The target was an SCP2 domain-containing protein from Acidimicrobiaceae.

Target sequence: MGAWLSSAWVADTKELGAAMPRQEGANGVVQYYVLADVERPYYWVIEDGQLADAGLGEHPNPDVSITVDVEIARAMQRGELDPTTAFLEGRLEVEGNLDLLVALLPITASPAYRTLEQELARRTDFDRLGD

Starting binder sequence: MSRRRRRLSRREIRALARRERRETGVSIDRERLERAAAALDDGDLAALEANRDRQLDRIERDLGSDDPRRRRDGVAFLIFLAYMLAEYEARQQ

Here is the predicted structure of the unmutated complex.
Amino acid sequence: MGAWLSSAWVADTKELGAAMPRQEGANGVVQYYVLADVERPYYWVIEDGQLADAGLGEHPNPDVSITVDVEIARAMQRGELDPTTAFLEGRLEVEGNLDLLVALLPITASPAYRTLEQELARRTDFDRLGD
Amino acid sequence: MSRRRRRLSRREIRALARRERRETGVSIDRERLERAAAALDDGDLAALEANRDRQLDRIERDLGSDDPRRRRDGVAFLIFLAYMLAEYEARQQ
């Protein structure tokens, strides 16, 4: 099990995200900031709904940024809080191109995404943060 | 208007979204909105409706920003909200 928000976690995320079904037109960079003991940034590069790349830190050209408290982020990553629900309830601080997030909603609301989330959670130690 | 803290009806939200779209030119791809709505079940839309005032408070902050990019983001959120609340209303018929 890799620590959450670590290089190992990013590698697992990339492996699982590459296997998502394609969705033409869902392209862009999502930047995340998890507000833990320190701010912990990571990003996803999405091409046609699949994860083409991911990394720790800040991407130079994000299309949209999501800032979220660590406890909410942990609940989402553990599958205890549906990310679609969290977004619709206004619990995520979102800045930037909403058009990308709208394009991603069918993906994040899908059973395939839920399966990915469950497998990633199984591989992750949420009590340890970062490298 | 957004600073008065009066709760807006769904009709007023739609009217506000139409006005802001007209004045700013901001839009969201209609096909993307349609696909997003199709992916959201009745529970999802009910959650959005139950929390619409929180979403409006965020939109209000963005619309009042000195940063033109954040103002445009606020308009996009408003368009999304108006669209999904109309979808919710339609499904209750």

Every complex described here was modeled, and every binding outcome was predicted from those models rather than measured.

The first mutant changed Arg35 to Met in helix 2 of the binder, where the arginine had only grazed the target's Gln23 and Pro106. Computed binding stayed about level, so the starting design remained the baseline. Met35 rested against Gln23, but contacts elsewhere were both made and lost, apparently to no net benefit.

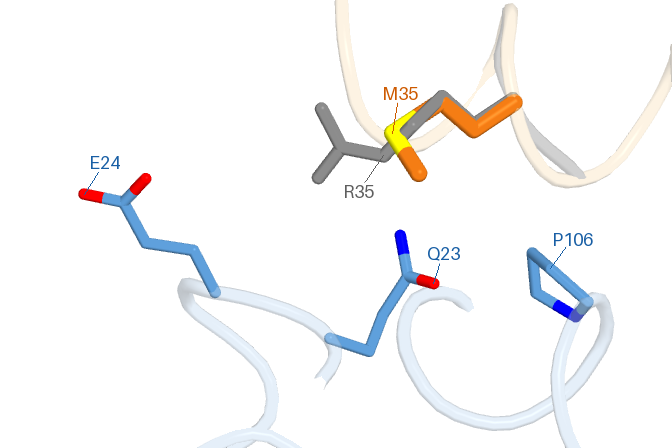
Arg35 to Met, with the old side chain in gray, the new one in orange, and the target's Gln23, Glu24 and Pro106 in blue. Here and below, any dashes link polar atoms that lie close in one sampled model; some don't hold up in repeat predictions, and the text doesn't count them.

In helix 3, Ala47 to Pro replaced a small residue just within reach of the target's Leu88 and Glu89. The calculation strongly disfavored it, and it was dropped. No reliable pose emerged, so its contacts were unknown. Proline cannot donate a backbone hydrogen bond and probably disturbed the helix.

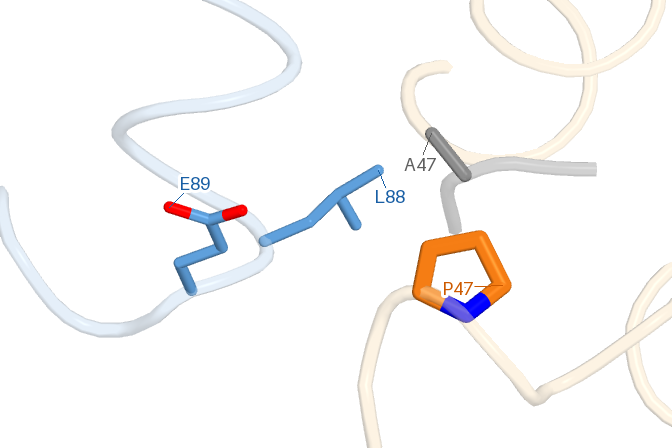
Ala47 to Pro, beside the target's Leu88 and Glu89.

Ala47 to Ile altered the same lightly engaged position. This mutant was predicted to bind more tightly and became the baseline. Ile47 nestled against the target's Leu88 and Glu89, although the binder's Phe80 lost contact with Leu88 and its Arg70 lost a salt bridge to target Glu93. The larger nonpolar side chain likely filled space that alanine had left empty.

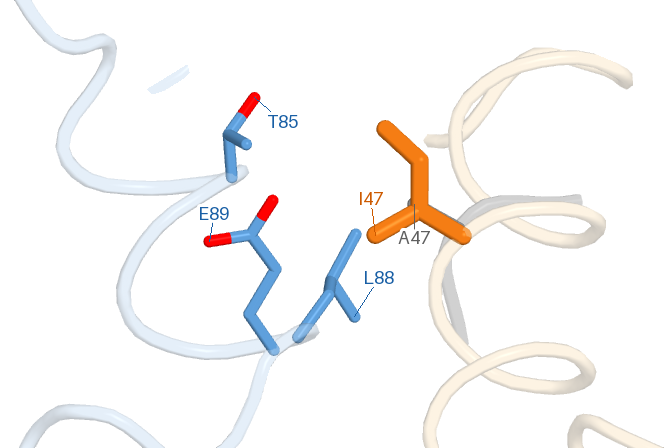
Ala47 to Ile, with the target's Thr85, Leu88 and Glu89.

Arg32 to Leu, in helix 2, replaced a residue that hydrogen-bonded to the backbone of the target's Gly25 and Asp99, formed a salt bridge with Asp99, and lay against Asp99 and Ala103. The prediction hardly moved, and the baseline stood. Leu32 kept only the packing, which suggested that arginine's polar contacts had been worth little overall.

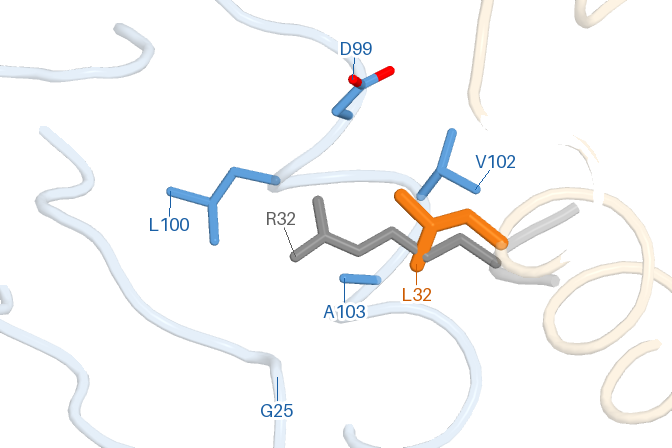
Arg32 to Leu, near the target's Gly25, Asp99 and Ala103.

Next came Arg54 to Gln in helix 3, where the arginine hydrogen-bonded to the target's Glu89 backbone and touched Gly90. The calculation had no real preference, so Arg54 stayed. Gln54 merely brushed both residues, implying that these contacts were dispensable.

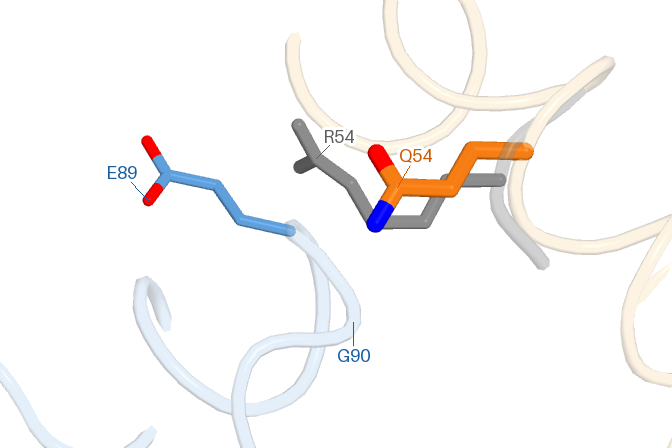
Arg54 to Gln, beside the target's Glu89 and Gly90.

Arg32 to Asn returned to the arginine that reached the target's Gly25, Asp99 and Ala103. Computed binding went up, and Asn32 joined Ile47 in the baseline. It hydrogen-bonded to Asp99 and still lay against Ala103. A short amide may have suited this spot because it offered a polar contact that leucine could not, with less flexibility to give up than arginine.

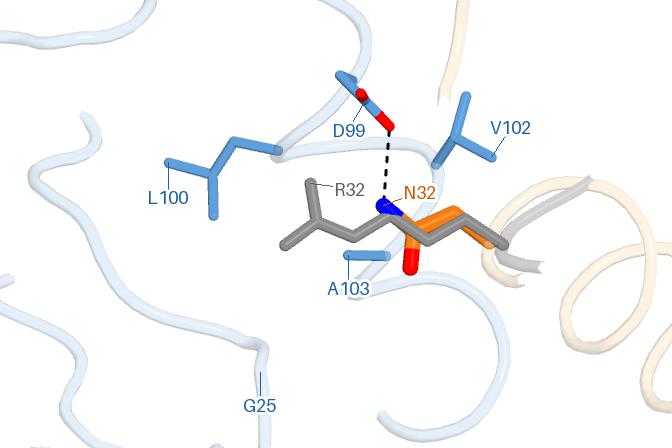
Arg32 to Asn, near the target's Gly25, Asp99 and Ala103.

One mutant combined Asn51 to Ser and Gln55 to Asn in helix 3 with Phe77 to Lys in helix 4. On the target, Asn51 had touched Glu89, Gln55 had hydrogen-bonded to the backbone of Phe87 and Leu88, and Phe77 had pressed against Phe87, Val94 and Leu98. The result was a predicted gain, and all three mutations were carried forward. Ser51 still touched Glu89, and Asn55 kept the bond to Leu88. Lys77 left Phe87 but lay along Val94 and Leu98, adding a hydrogen bond to the Val94 backbone. Lysine's nonpolar stem and polar tip may have helped, but no single mutation could be credited.

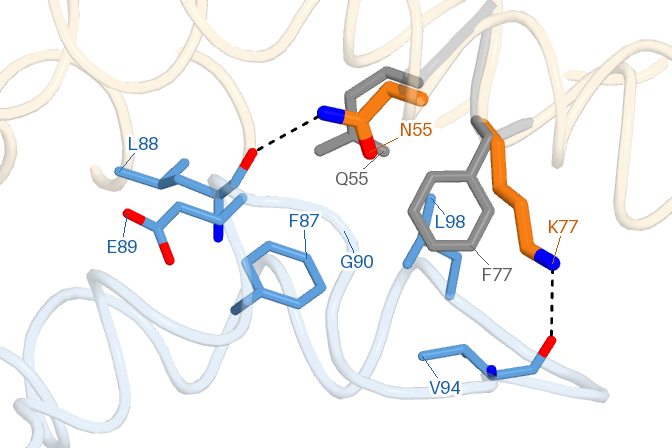
Phe77 to Lys and Gln55 to Asn, with the target's Phe87, Leu88, Val94 and Leu98.

Arg58 to Lys exchanged positive residues in helix 3. The arginine had leaned on the target's Gly90, hydrogen-bonded to its backbone and formed a salt bridge with Glu93. Predicted binding was essentially unchanged, and Arg58 was retained. Lys58 preserved the hydrogen bond and salt bridge and also bonded to the target's Leu92 backbone, so either residue seemed able to fill the role.

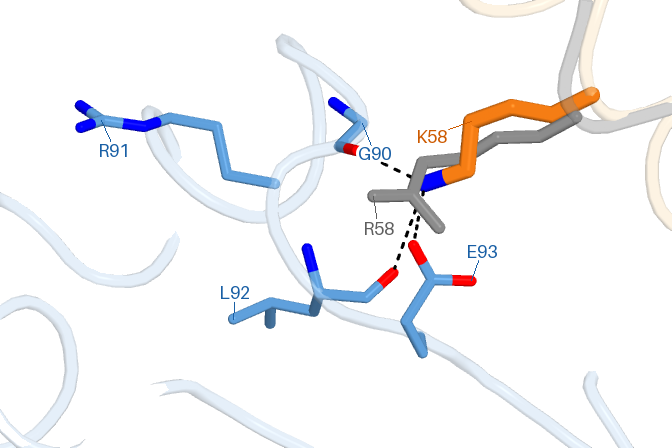
Arg58 to Lys, facing the target's Gly90, Leu92 and Glu93.

Arg54 to Gln was then tried on the updated baseline, in which Arg54 still contacted the target's Glu89 and Gly90 but also sat near its positively charged Arg91. Again there was neither a predicted gain nor a loss, and the mutation was set aside. Gln54 kept the bond to the Glu89 backbone. Any relief from charge repulsion was presumably small or offset by the lost Gly90 contact.

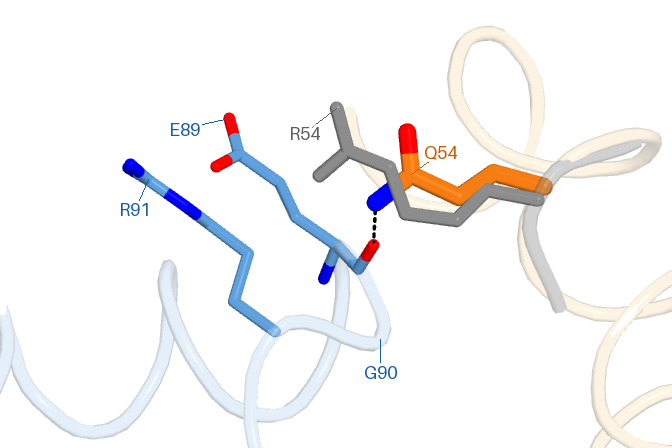
Arg54 to Gln, with the target's Glu89, Gly90 and Arg91.

In helix 4, Ala76 to Glu put a charge where alanine had touched the target's Leu98. Computed binding held steady, leaving the baseline as it was. Glu76 maintained that contact and added a hydrogen bond to the Leu98 backbone, which perhaps only repaid the cost of drawing a carboxylate away from water.

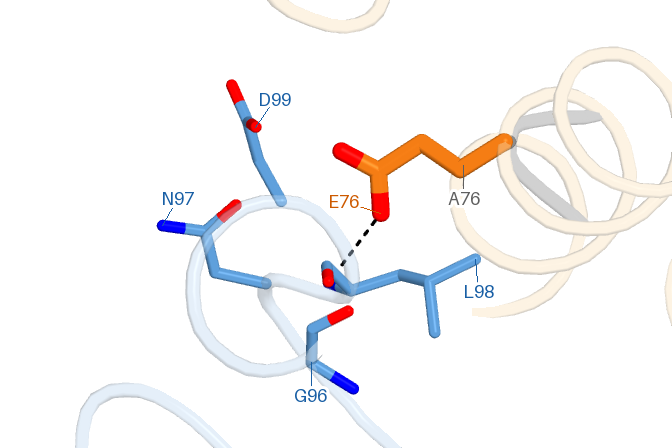
Ala76 to Glu, beside the target's Gly96, Asn97, Leu98 and Asp99.

Asn55 to Ile changed the residue that hydrogen-bonded to the target's Leu88 backbone. The predicted loss was large, and Asn55 stayed. Ile55 sat against Leu88, but the binder shifted: despite some new contacts, its Leu40 and Asp44 came away from Leu88 and its Asn32 lost the bond to target Asp99. Glutamine and asparagine could both bond to the target's backbone through their side chains, so isoleucine probably removed an anchor for the whole pose.

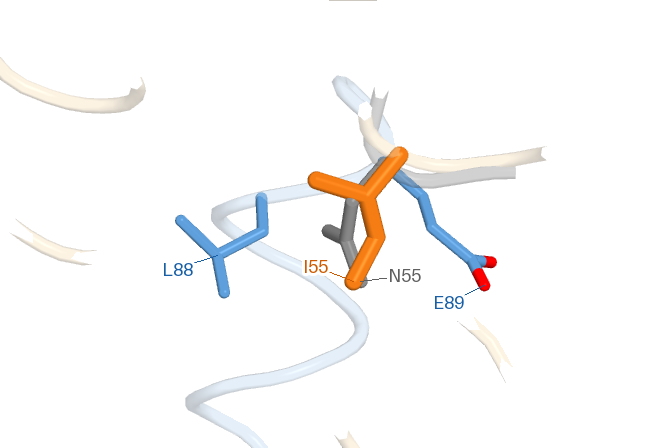
Asn55 to Ile, near the target's Leu88 and Glu89, with the old binder overlaid on the new pose.

Arg70 to His, in helix 4, replaced an arginine that formed salt bridges with the target's Glu93 and Glu95. The calculation treated the two designs about equally, and the baseline was kept. His70 scarcely reached Glu95. The salt bridges apparently added little, as often happens when water competes for charged groups.

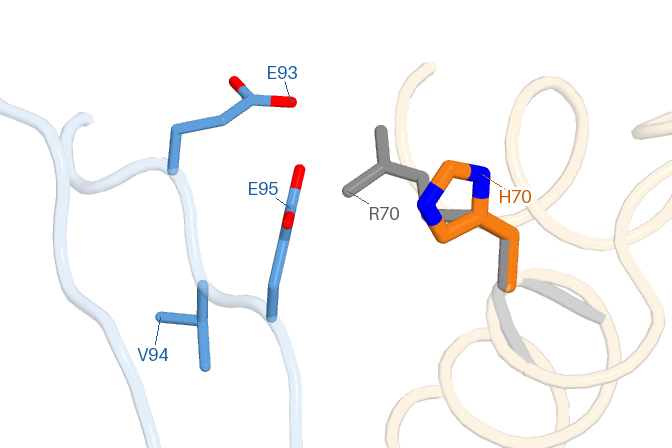
Arg70 to His, with the target's Glu93, Val94 and Glu95.

Arg70 to Tyr, Ala76 to Tyr and Lys77 to Ile were made together. On the target, Arg70 had paired with Glu93 and Glu95, Ala76 had touched Leu98, and Lys77 had contacted Val94 and Leu98. This mutant was predicted to bind more weakly and was discarded. Tyr70 lay against Glu95, while Tyr76 and Ile77 both met Leu98. The salt bridges from position 70 and the Val94 backbone bond disappeared, as did the bond from binder Asn32 to target Asp99. Losing polar contacts may have mattered, but the mutations' effects could not be separated.

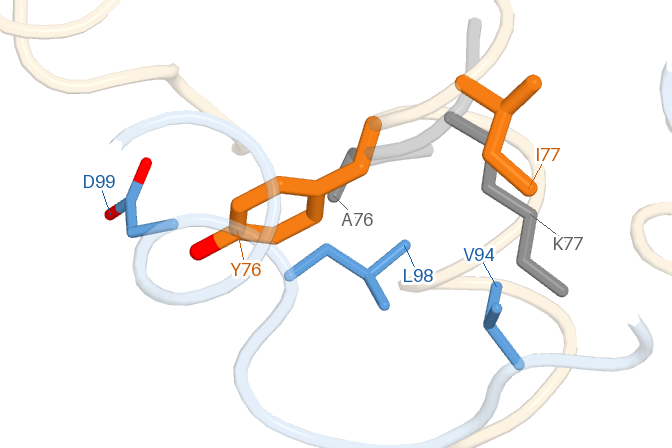
Lys77 to Ile and Ala76 to Tyr, near the target's Val94, Leu98 and Asp99.

Asp29 to Ser changed a binder loop residue whose own backbone hydrogen-bonded to the target's Asp99. It made no appreciable difference to computed binding and was not adopted. Ser29 formed the same bond, which likely depended little on the side chain.

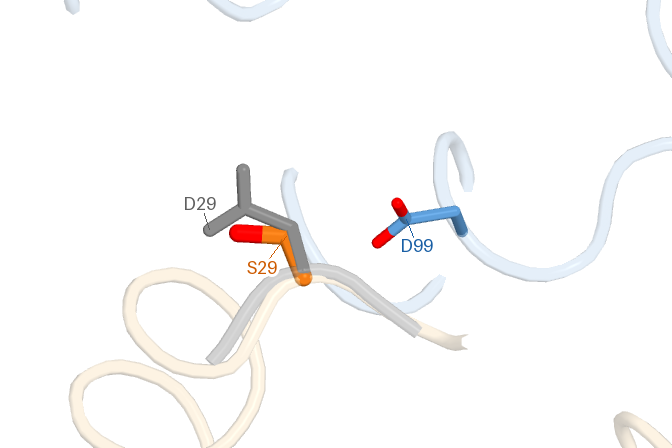
Asp29 to Ser, beside the target's Asp99.

Ser51 to Arg lengthened a side chain that rested on the target's Glu89. Computed binding went down, so serine remained. Despite its opposite charge, Arg51 only skimmed Glu89 and nearby Thr85. The binder's Ile47 also lost contact with Thr85, and its Arg58 with target Gly90. Arginine was probably too bulky for a site that had accommodated asparagine and serine.

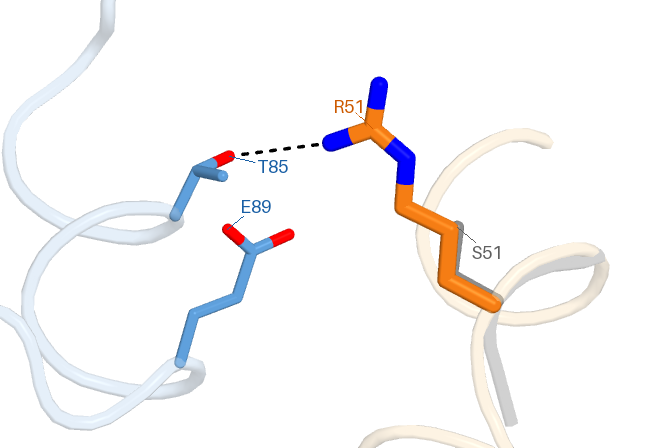
Ser51 to Arg, near the target's Thr85 and Glu89, with the old binder overlaid on the new pose.

Another mutant combined Ala36 to Gly, Ser51 to Ala and Ala76 to Asn, at positions that touched the target's Leu105, Glu89 and Leu98, respectively. It was disfavored by the calculation and left behind. Ala51 and Asn76 kept their contacts, whereas Gly36 made only glancing contact with the target's Val102, Leu105 and Pro106. Glycine may have loosened both the packing and helix 2, though it was never tested alone.

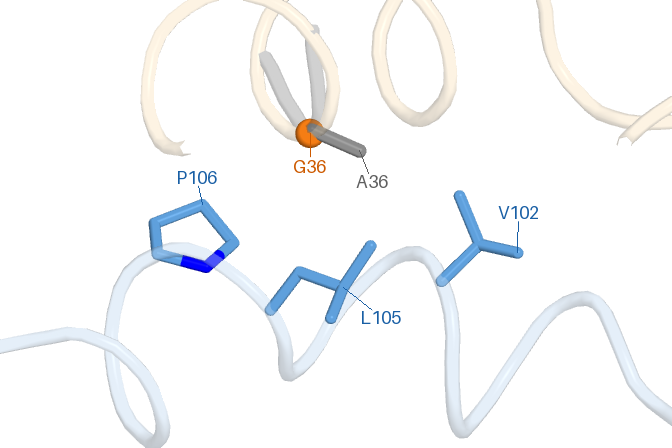
Ala36 to Gly, with the target's Val102, Leu105 and Pro106.

The best design therefore carried Arg32 to Asn, Ala47 to Ile, Asn51 to Ser, Gln55 to Asn and Phe77 to Lys, and the calculation strongly favored it over the start.

Final binder sequence: MSRRRRRLSRREIRALARRERRETGVSIDRENLERAAAALDDGDLAILEASRDRNLDRIERDLGSDDPRRRRDGVAKLIFLAYMLAEYEARQQ

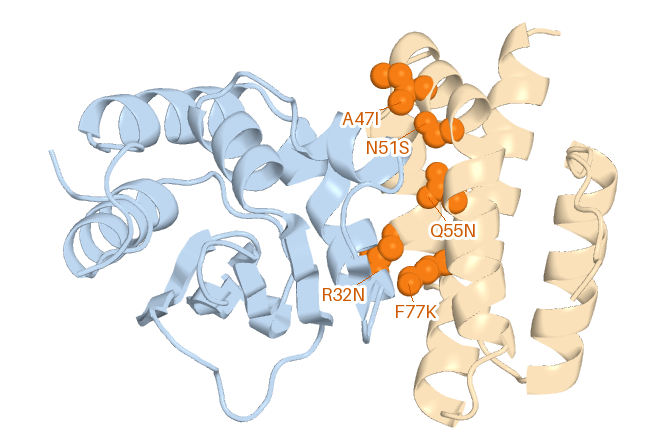
The final complex, with the target in pale blue, the binder in pale orange, and side chains that differ from the start as orange spheres.

Overall, the predictions favored a binder that combined nonpolar packing with hydrogen bonds to the target's exposed backbone. The binder's Leu40, Leu48 and Phe80 covered target Leu88, while its Ile28, Ala36, Ala39 and Phe80 met the target patch of Val102, Leu105 and Pro106. Single mutations most clearly supported a larger nonpolar residue at binder position 47, a short amide at 32 facing target Asp99, and a hydrogen-bonding side chain at 55 facing the Leu88 backbone. Ser51 and Lys77 were favored as part of a combination. Position 58 accepted either arginine or lysine near target Glu93, and the single changes at 29, 35, 54, 70 and 76 mattered little.

The predictions argued most strongly against proline at 47 and nonpolar isoleucine at 55, and also against bulky arginine at 51. Less certainly, since the evidence came from combined mutations, they discouraged glycine at 36 and making positions 70, 76 and 77 aromatic or nonpolar together.